The starting design is a 117-residue nanobody that sits against helices and a neighboring loop of an autophagy-related protein from Petrolisthes. All structures and outcomes here come from computation, not from experiment.

The target sequence, which may be one domain of the protein: MVRKRDKWTFLDEYTVEERTGQAQRMRRHHPGCVPVVIARASRSRVGNMKELRVNVPGNMTLGQLHITLKDRLCLRPTDALIFLVGSSNTIVPPSSSLAYLYLQHSHIDLFLYLTYCEENALG

The starting nanobody: DVQLVESGGGVVQPGGSLRLSCVASGYTSGVYLTGWYRQAPGKEREKVAHISSLGFTLYADSAKGRFTISRDESKNTVYLQMNSLRPEDTAAYYCRADLRSPEDYYWGQGTLVTVSS

Numbering runs sequentially along each chain rather than by an antibody scheme. In the binder's CDR1 loop, Tyr32 lies against target Val16 and Ile108 and hydrogen bonds to Thr20. In CDR2, Phe56 rests on target Gln24, and Leu58 on target Tyr102 and Leu103. In CDR3, Asp98 meets target Ile108, Pro102 meets target His107, and Arg100 leans on target Val16 while forming a salt bridge with Glu17. The framework joins in too, with Glu46 hydrogen bonding to target Tyr100, and Lys47 to target Leu103 and Gln104.

The first design changes binder phenylalanine 56 to glutamine and leucine 58 to tryptophan, and predicted binding goes down sharply. The old side chains cover target Gln24, Tyr102 and Leu103, whereas the variant cannot be placed on the target with confidence. Losing a flat ring at one position or adding a bulky one at the other could each be responsible.

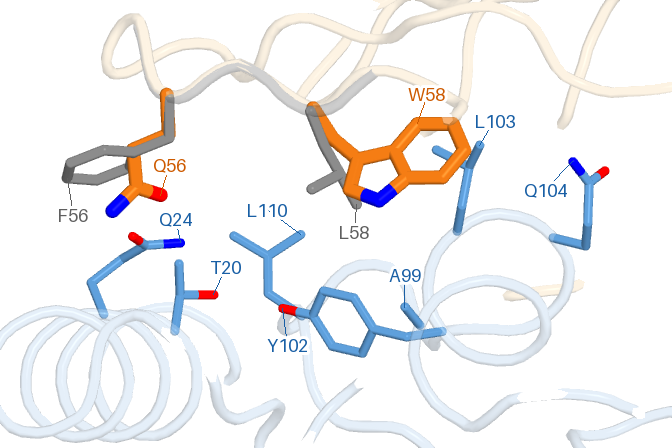
Phenylalanine 56 to glutamine and leucine 58 to tryptophan on the earlier pose, with old side chains gray, new ones orange, and target residues including Gln24, Tyr102 and Leu103 blue. These views use one predicted model apiece and draw its polar contacts as dashes; only those that persist from model to model count as bonds in the text.

Against the target, changing binder phenylalanine 56 to histidine makes for a much worse predicted binder. No reliable pose emerges to replace the one with phenylalanine on target Gln24. Histidine is aromatic but smaller and more polar, which suggests that not just any ring will do.

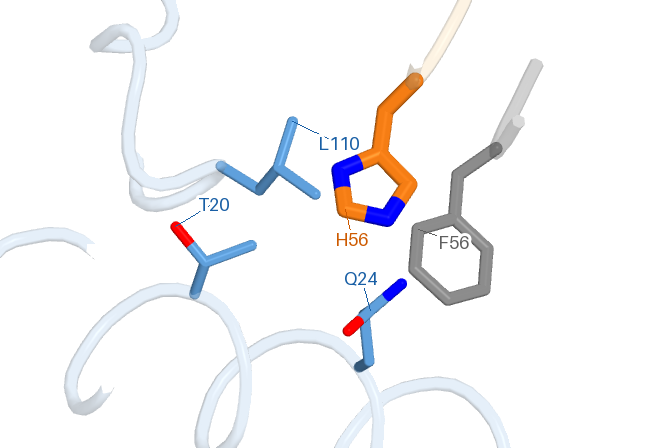
Phenylalanine 56 to histidine, beside target Thr20, Gln24 and Leu110.

With aspartate 104 changed to serine in CDR3, modelled binding suffers badly. The aspartate has no lasting contact with the target, yet the variant's placement becomes uncertain. The contacts don't explain this, though the aspartate might help shape its own loop.

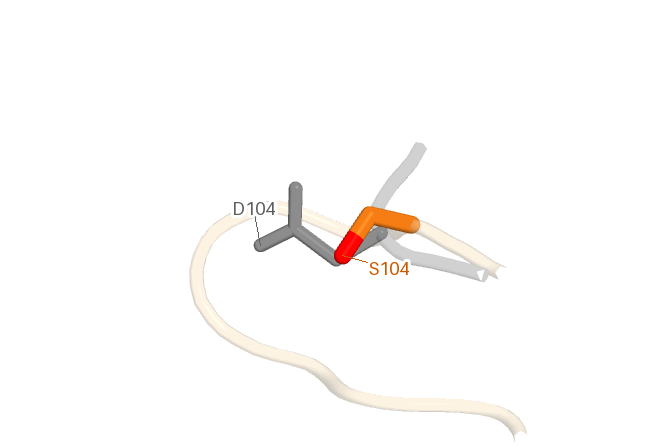
Aspartate 104 to serine on the earlier pose, with no target residue close enough to draw.

The variant taking binder phenylalanine 56 to threonine is predicted to bind far less strongly than the running best. It finds no convincing fit. A short, branched side chain probably cannot supply the broad surface that phenylalanine lays against target Gln24.

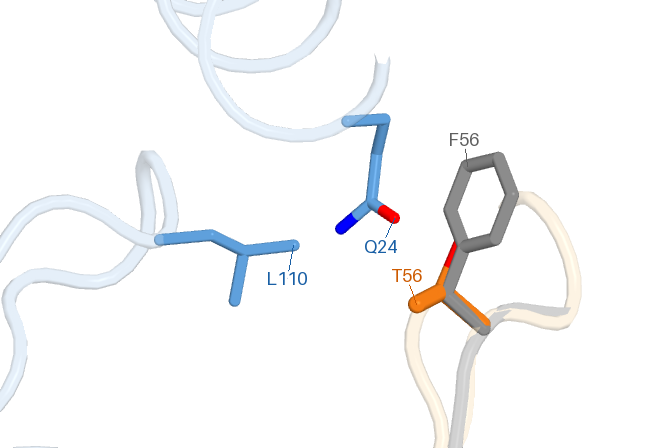
Phenylalanine 56 to threonine on the earlier pose, near target Gln24 and Leu110.

When CDR3 serine 101 changes to asparagine, predicted engagement of the target stays about the same. Serine only grazes target Ile108, and asparagine makes no consistent contact, so little seems to be at stake in this polar swap. The starting design remains the running best.

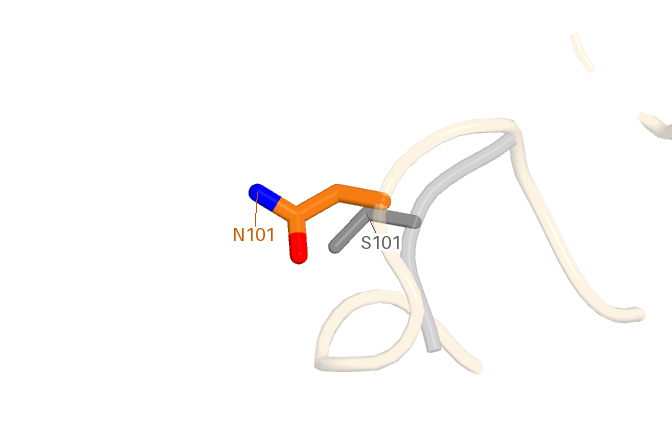
Serine 101 to asparagine, with no target residue in drawing range.

Binder leucine 58 to valine: computed binding deteriorates steeply. Leucine nestles against target Tyr102 and Leu103, while the valine design has no dependable pose. Valine is also hydrophobic, but it is shorter and branches nearer the backbone, so it may fail to reach that greasy patch.

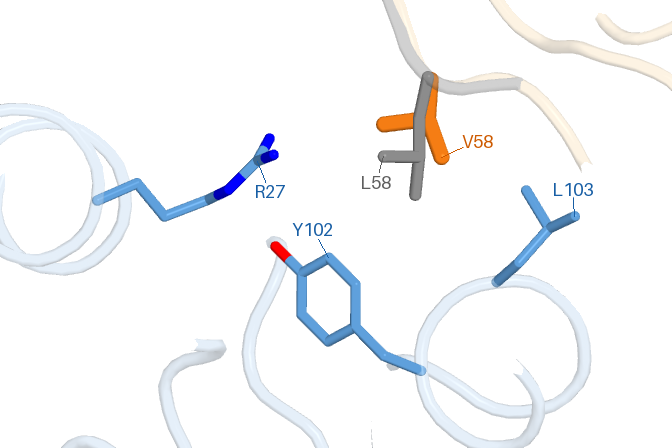
Leucine 58 to valine on the earlier pose, near target Arg27, Tyr102 and Leu103.

What happens with glycine 30 to serine in CDR1 and glutamate 103 to aspartate in CDR3 is that predicted binding goes up. Neither position holds a steady target contact before or after, and binder Asp98 actually eases off target Ile108, so the contacts don't account for the gain. Either change might alter the shape its loop prefers. Both carry forward in the new running best.

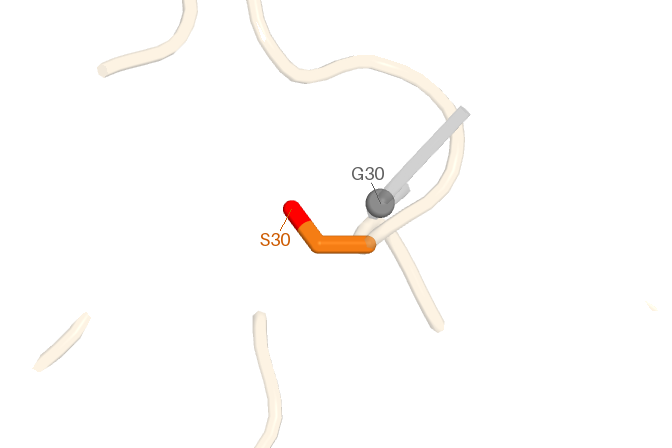
Glycine 30 to serine, with no target residue near enough to show.

Changing binder tyrosine 32 to alanine and aspartate 98 to tyrosine makes for a far worse binder in the prediction. In the running best, Tyr32 spans target Val16 and Ile108 and hydrogen bonds to Glu17, while Asp98 just brushes target Ile108. The variant has no clear placement. Stripping away the ring at 32 is a plausible cause, but so is crowding from the new one at 98.

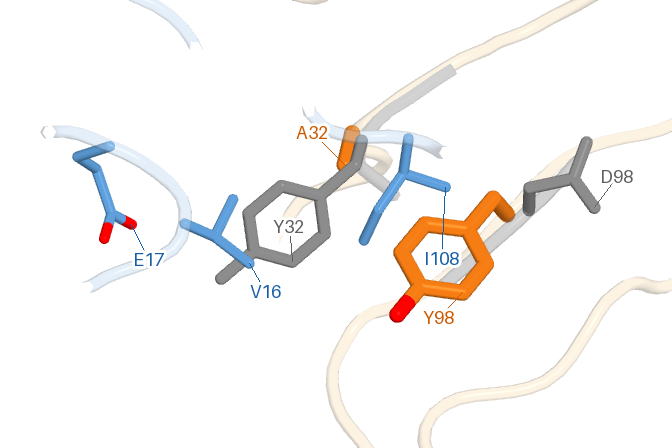
Tyrosine 32 to alanine and aspartate 98 to tyrosine on the earlier pose, near target Val16, Glu17 and Ile108.

As for binder histidine 50 to tyrosine together with arginine 100 to tyrosine, expected binding suffers heavily. Both original residues touch lightly at this stage, His50 on target Leu103, Ser106 and Leu110, and Arg100 on target Val16, Glu17 and Ile108. The tyrosines yield no trustworthy pose. A light contact may not mean there is room for a rigid ring, though neither change can be singled out.

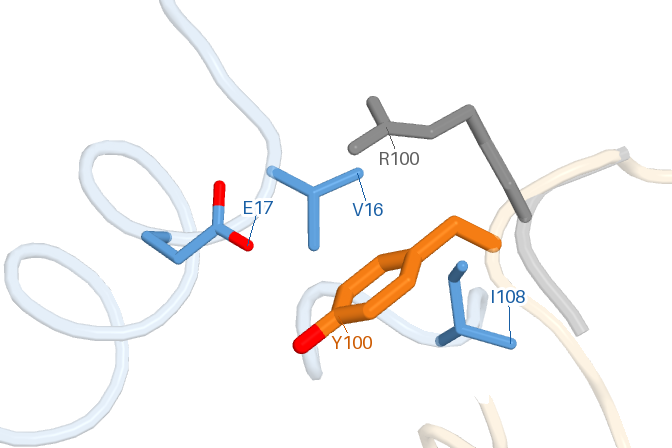
Arginine 100 to tyrosine on the earlier pose, near target Val16, Glu17 and Ile108.

The design changing binder histidine 50 to glutamine is computed to bind less strongly than the running best. Glutamine keeps faint contact with target Leu103 and Leu110 but loses Ser106. Elsewhere, binder Leu54 leaves target Thr20, which gains a hydrogen bond from binder Tyr32. Binder Pro102 moves from target Ser87 to His107, and binder Asp98 settles back on target Ile108. Given the tyrosine design too, histidine's compact ring may suit this spot, although so much rearrangement blurs the cause.

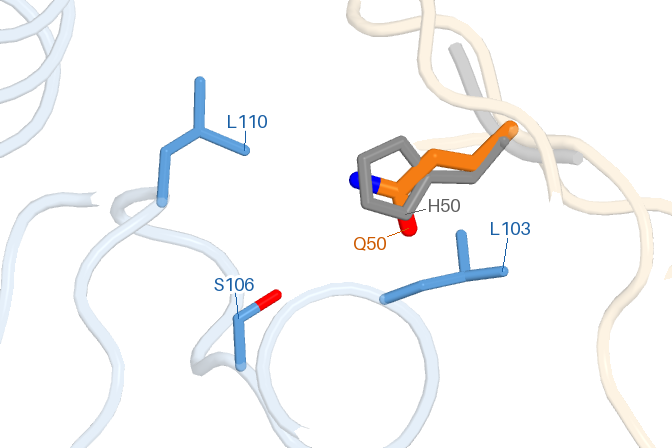
Histidine 50 to glutamine, beside target Leu103, Ser106 and Leu110.

When binder phenylalanine 56 changes to tyrosine, modelled engagement of the target strengthens. Phenylalanine by now lies across target Thr20, Gln24 and Leu110, and tyrosine keeps those partners, while binder Leu33 gains contact with target Ile108. Unlike the earlier replacements here, tyrosine preserves the six-membered ring. Its hydroxyl may suit the partly polar surroundings, though no new hydrogen bond appears. The change joins the running best.

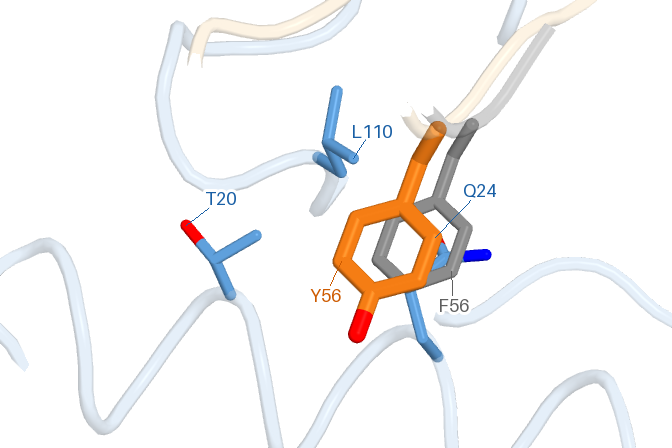
Phenylalanine 56 to tyrosine, beside target Thr20, Gln24 and Leu110.

With binder leucine 33 changed to tyrosine and leucine 54 to serine, predicted binding falls a long way. Leu33 had rested on target Ile108 and Leu54 on target Thr20, and the variant has no well-defined pose. Tyrosine may be too large for the first site, or serine too small and polar for the second.

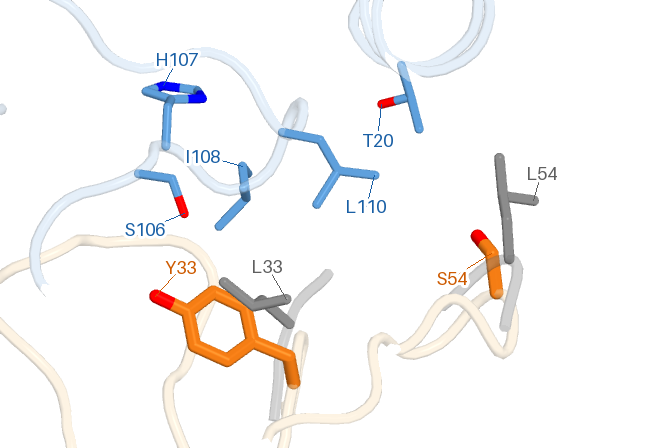
Leucine 33 to tyrosine and leucine 54 to serine, near target residues including Thr20, His107 and Ile108.

Changing CDR3 proline 102 to arginine makes for a much poorer modelled binder. Proline sits against target Ser87, and with arginine the nanobody's position becomes unreliable. Proline restricts the backbone, so a long, flexible, charged replacement could cost both the local fit and the shape of the loop.

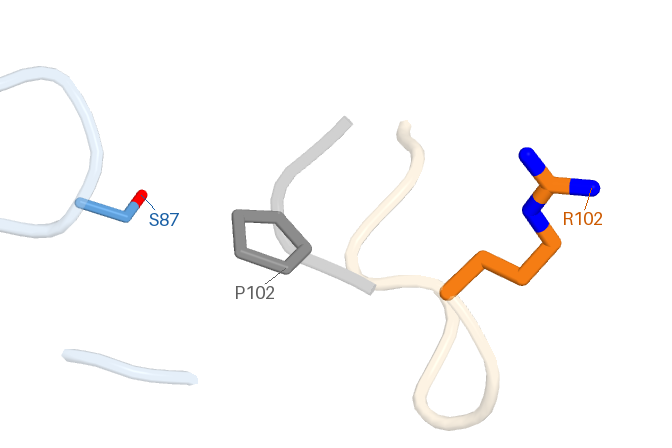
Proline 102 to arginine on the earlier pose, near target Ser87.

In the case of binder tyrosine 32 to lysine plus arginine 100 to tryptophan, computed binding suffers severely. Tyr32 covers target Val16 and Ile108, which Arg100 only skims, and no credible pose emerges for their replacements. Lysine would bring a charge to that hydrophobic pair, and tryptophan may be hard to accommodate. Either could do the damage.

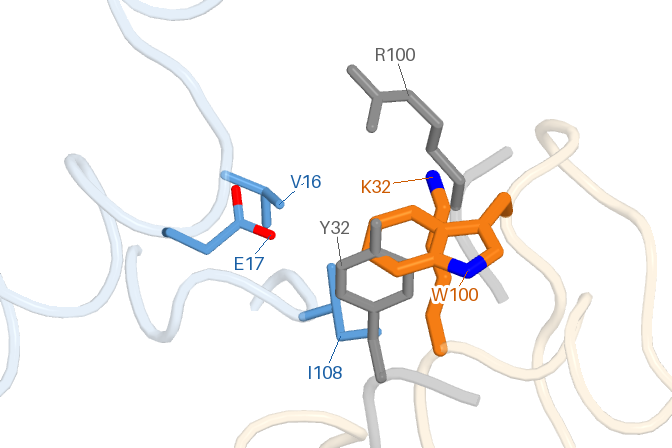
Tyrosine 32 to lysine and arginine 100 to tryptophan, near target Val16, Glu17 and Ile108.

The variant with threonine 34 changed to serine in CDR1 and tyrosine 105 to glutamate in CDR3 is predicted to bind more strongly than the running best. Neither old residue touches the target consistently. Now Ser34 grazes target Ile108, and Glu105 hydrogen bonds to target Ser87, a natural polar partner for a carboxylate.

The whole pose also shifts. Binder Tyr37 gains a hydrogen bond to the backbone of target Gln104, and binder Lys47 presses against that same glutamine while bonding to the backbone of target Ser106. In exchange, binder Leu33 leaves target Ile108, Tyr56 leaves target Thr20, and Leu58 leaves target Leu103. The benefit may come from this new seating as much as from either side chain, and both changes carry forward.

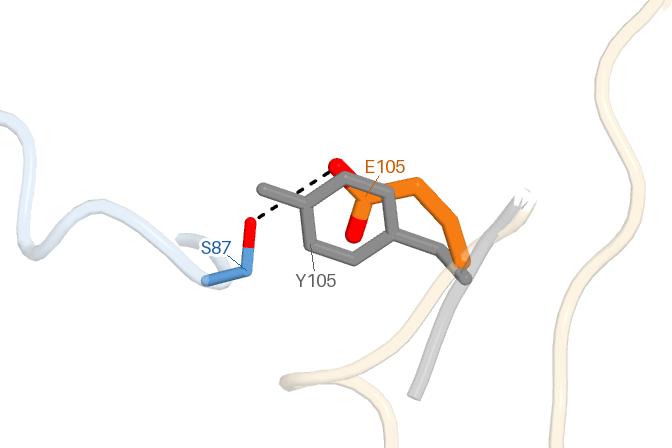
Tyrosine 105 to glutamate beside target Ser87, with the old binder laid onto the new pose.

When binder tyrosine 32 changes to methionine, predicted engagement persists roughly unchanged. Methionine keeps the contact with target Ile108 but gives up Val16. A sizeable hydrophobic side chain thus seems sufficient in this pose, which would also fit the poor results of the paired changes involving alanine and lysine. The running best keeps its tyrosine.

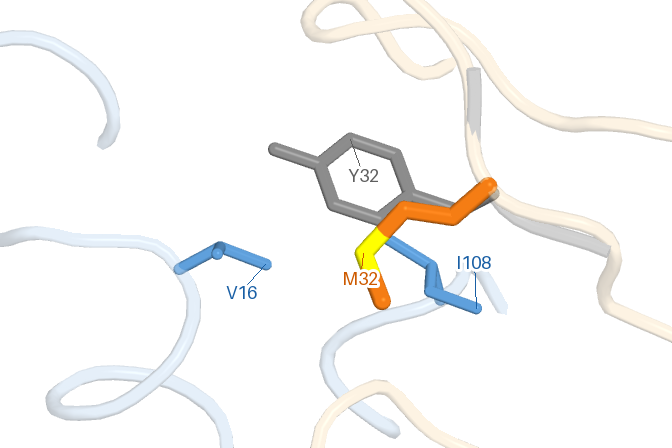
Tyrosine 32 to methionine, beside target Val16 and Ile108.

Binder serine 34 to aspartate: modelled binding deteriorates greatly. Aspartate still brushes target Ile108 and now Ser106 too, but the framework loosens its hold. Binder Tyr37 and Lys47 lose their hydrogen bonds to the target backbone at Gln104 and Ser106, and Lys47 comes off target Leu103. A negative charge is probably unwelcome so near the isoleucine, where neutral serine and threonine are both tolerated.

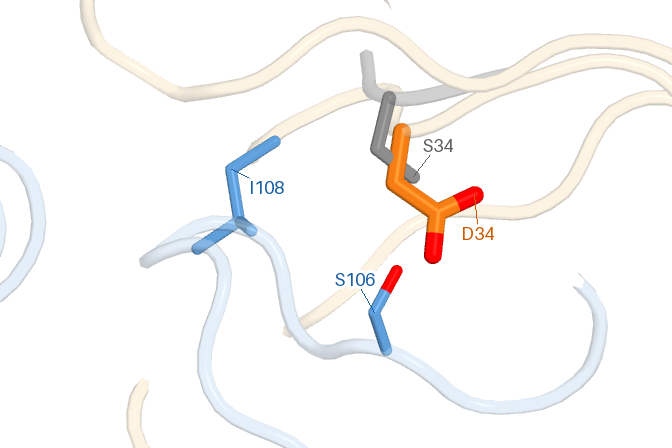
Serine 34 to aspartate, beside target Ser106 and Ile108.

What happens with CDR3 aspartate 103 to isoleucine is that predicted binding drops sharply. In the shifted pose, aspartate lies against target Lys4 and hydrogen bonds to Trp8. Isoleucine instead meets target Leu11, Ser87, His107 and Tyr113. Binder Arg100 gives up its packing and hydrogen bond at target Leu11 for contact with Val16, which binder Ser53 leaves. Binder Tyr32 gains a hydrogen bond to target Glu17, and Ser34 closes in on target Ile108. The added contacts apparently cannot repay the lost polar ones, perhaps including an attraction between aspartate and lysine.

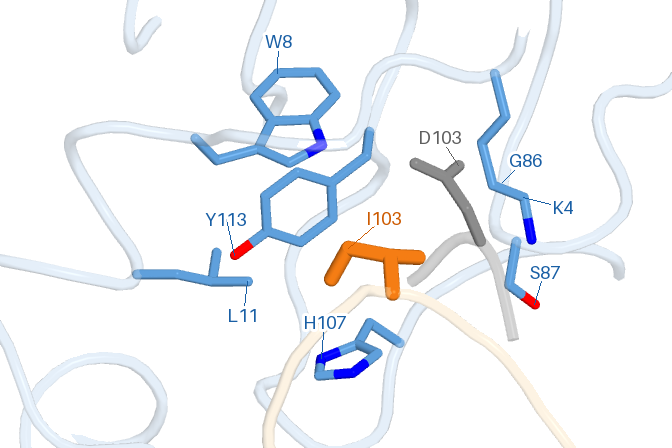
Aspartate 103 to isoleucine, among target residues including Lys4, Trp8, Leu11, His107 and Tyr113.

The best design overall carries glycine 30 to serine, threonine 34 to serine, phenylalanine 56 to tyrosine, glutamate 103 to aspartate and tyrosine 105 to glutamate. It is predicted to bind far better than the start, and its interface is modelled with confidence.

Its sequence: DVQLVESGGGVVQPGGSLRLSCVASGYTSSVYLSGWYRQAPGKEREKVAHISSLGYTLYADSAKGRFTISRDESKNTVYLQMNSLRPEDTAAYYCRADLRSPDDEYWGQGTLVTVSS

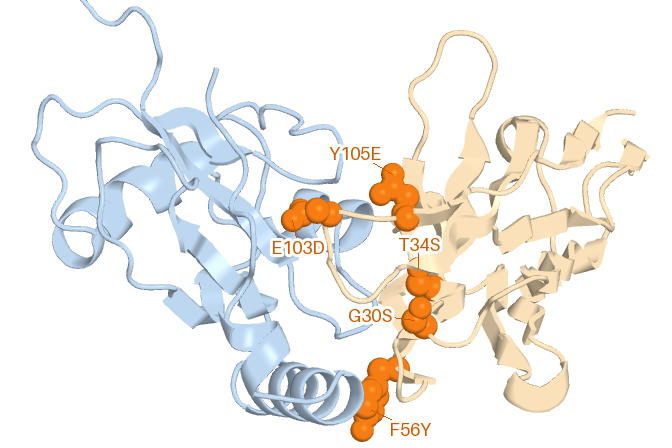
The whole final complex, with the target pale blue, the binder pale orange and the side chains that differ from the start as orange spheres.

For this target, the predictions favor a binder that covers the surface formed by target Val16, Thr20, Gln24, Tyr102, Ile108 and Leu110 with well-sized, largely hydrophobic side chains. On the binder, that means tyrosine or methionine at 32, a six-membered aromatic ring at 56, preferably tyrosine, and leucine at 58. Leucine also looks worth keeping at 54, though it is never changed alone.

Around that surface, they favor polar contacts. Binder Tyr37, Lys47, His50, Ser53 and Asp98 hydrogen bond to the target backbone in the stretch from Gln104 to Ile108, and a small, neutral residue at binder position 34 appears to suit this seating. In CDR3, Arg100 forms a salt bridge with target Asp12, and Pro102 fits against target Trp8, His107 and Tyr113. The acidic Asp103 reaches target Lys4 and Trp8, and Glu105 reaches target Ser87.

The predictions argue against shrinking binder positions 56 or 58, putting a negative charge at 34, trading the aspartate at 103 for a hydrophobic residue, or casually replacing His50 or Pro102. They also favor keeping binder Asp104, a reminder that a residue can matter without any steady contact with the target.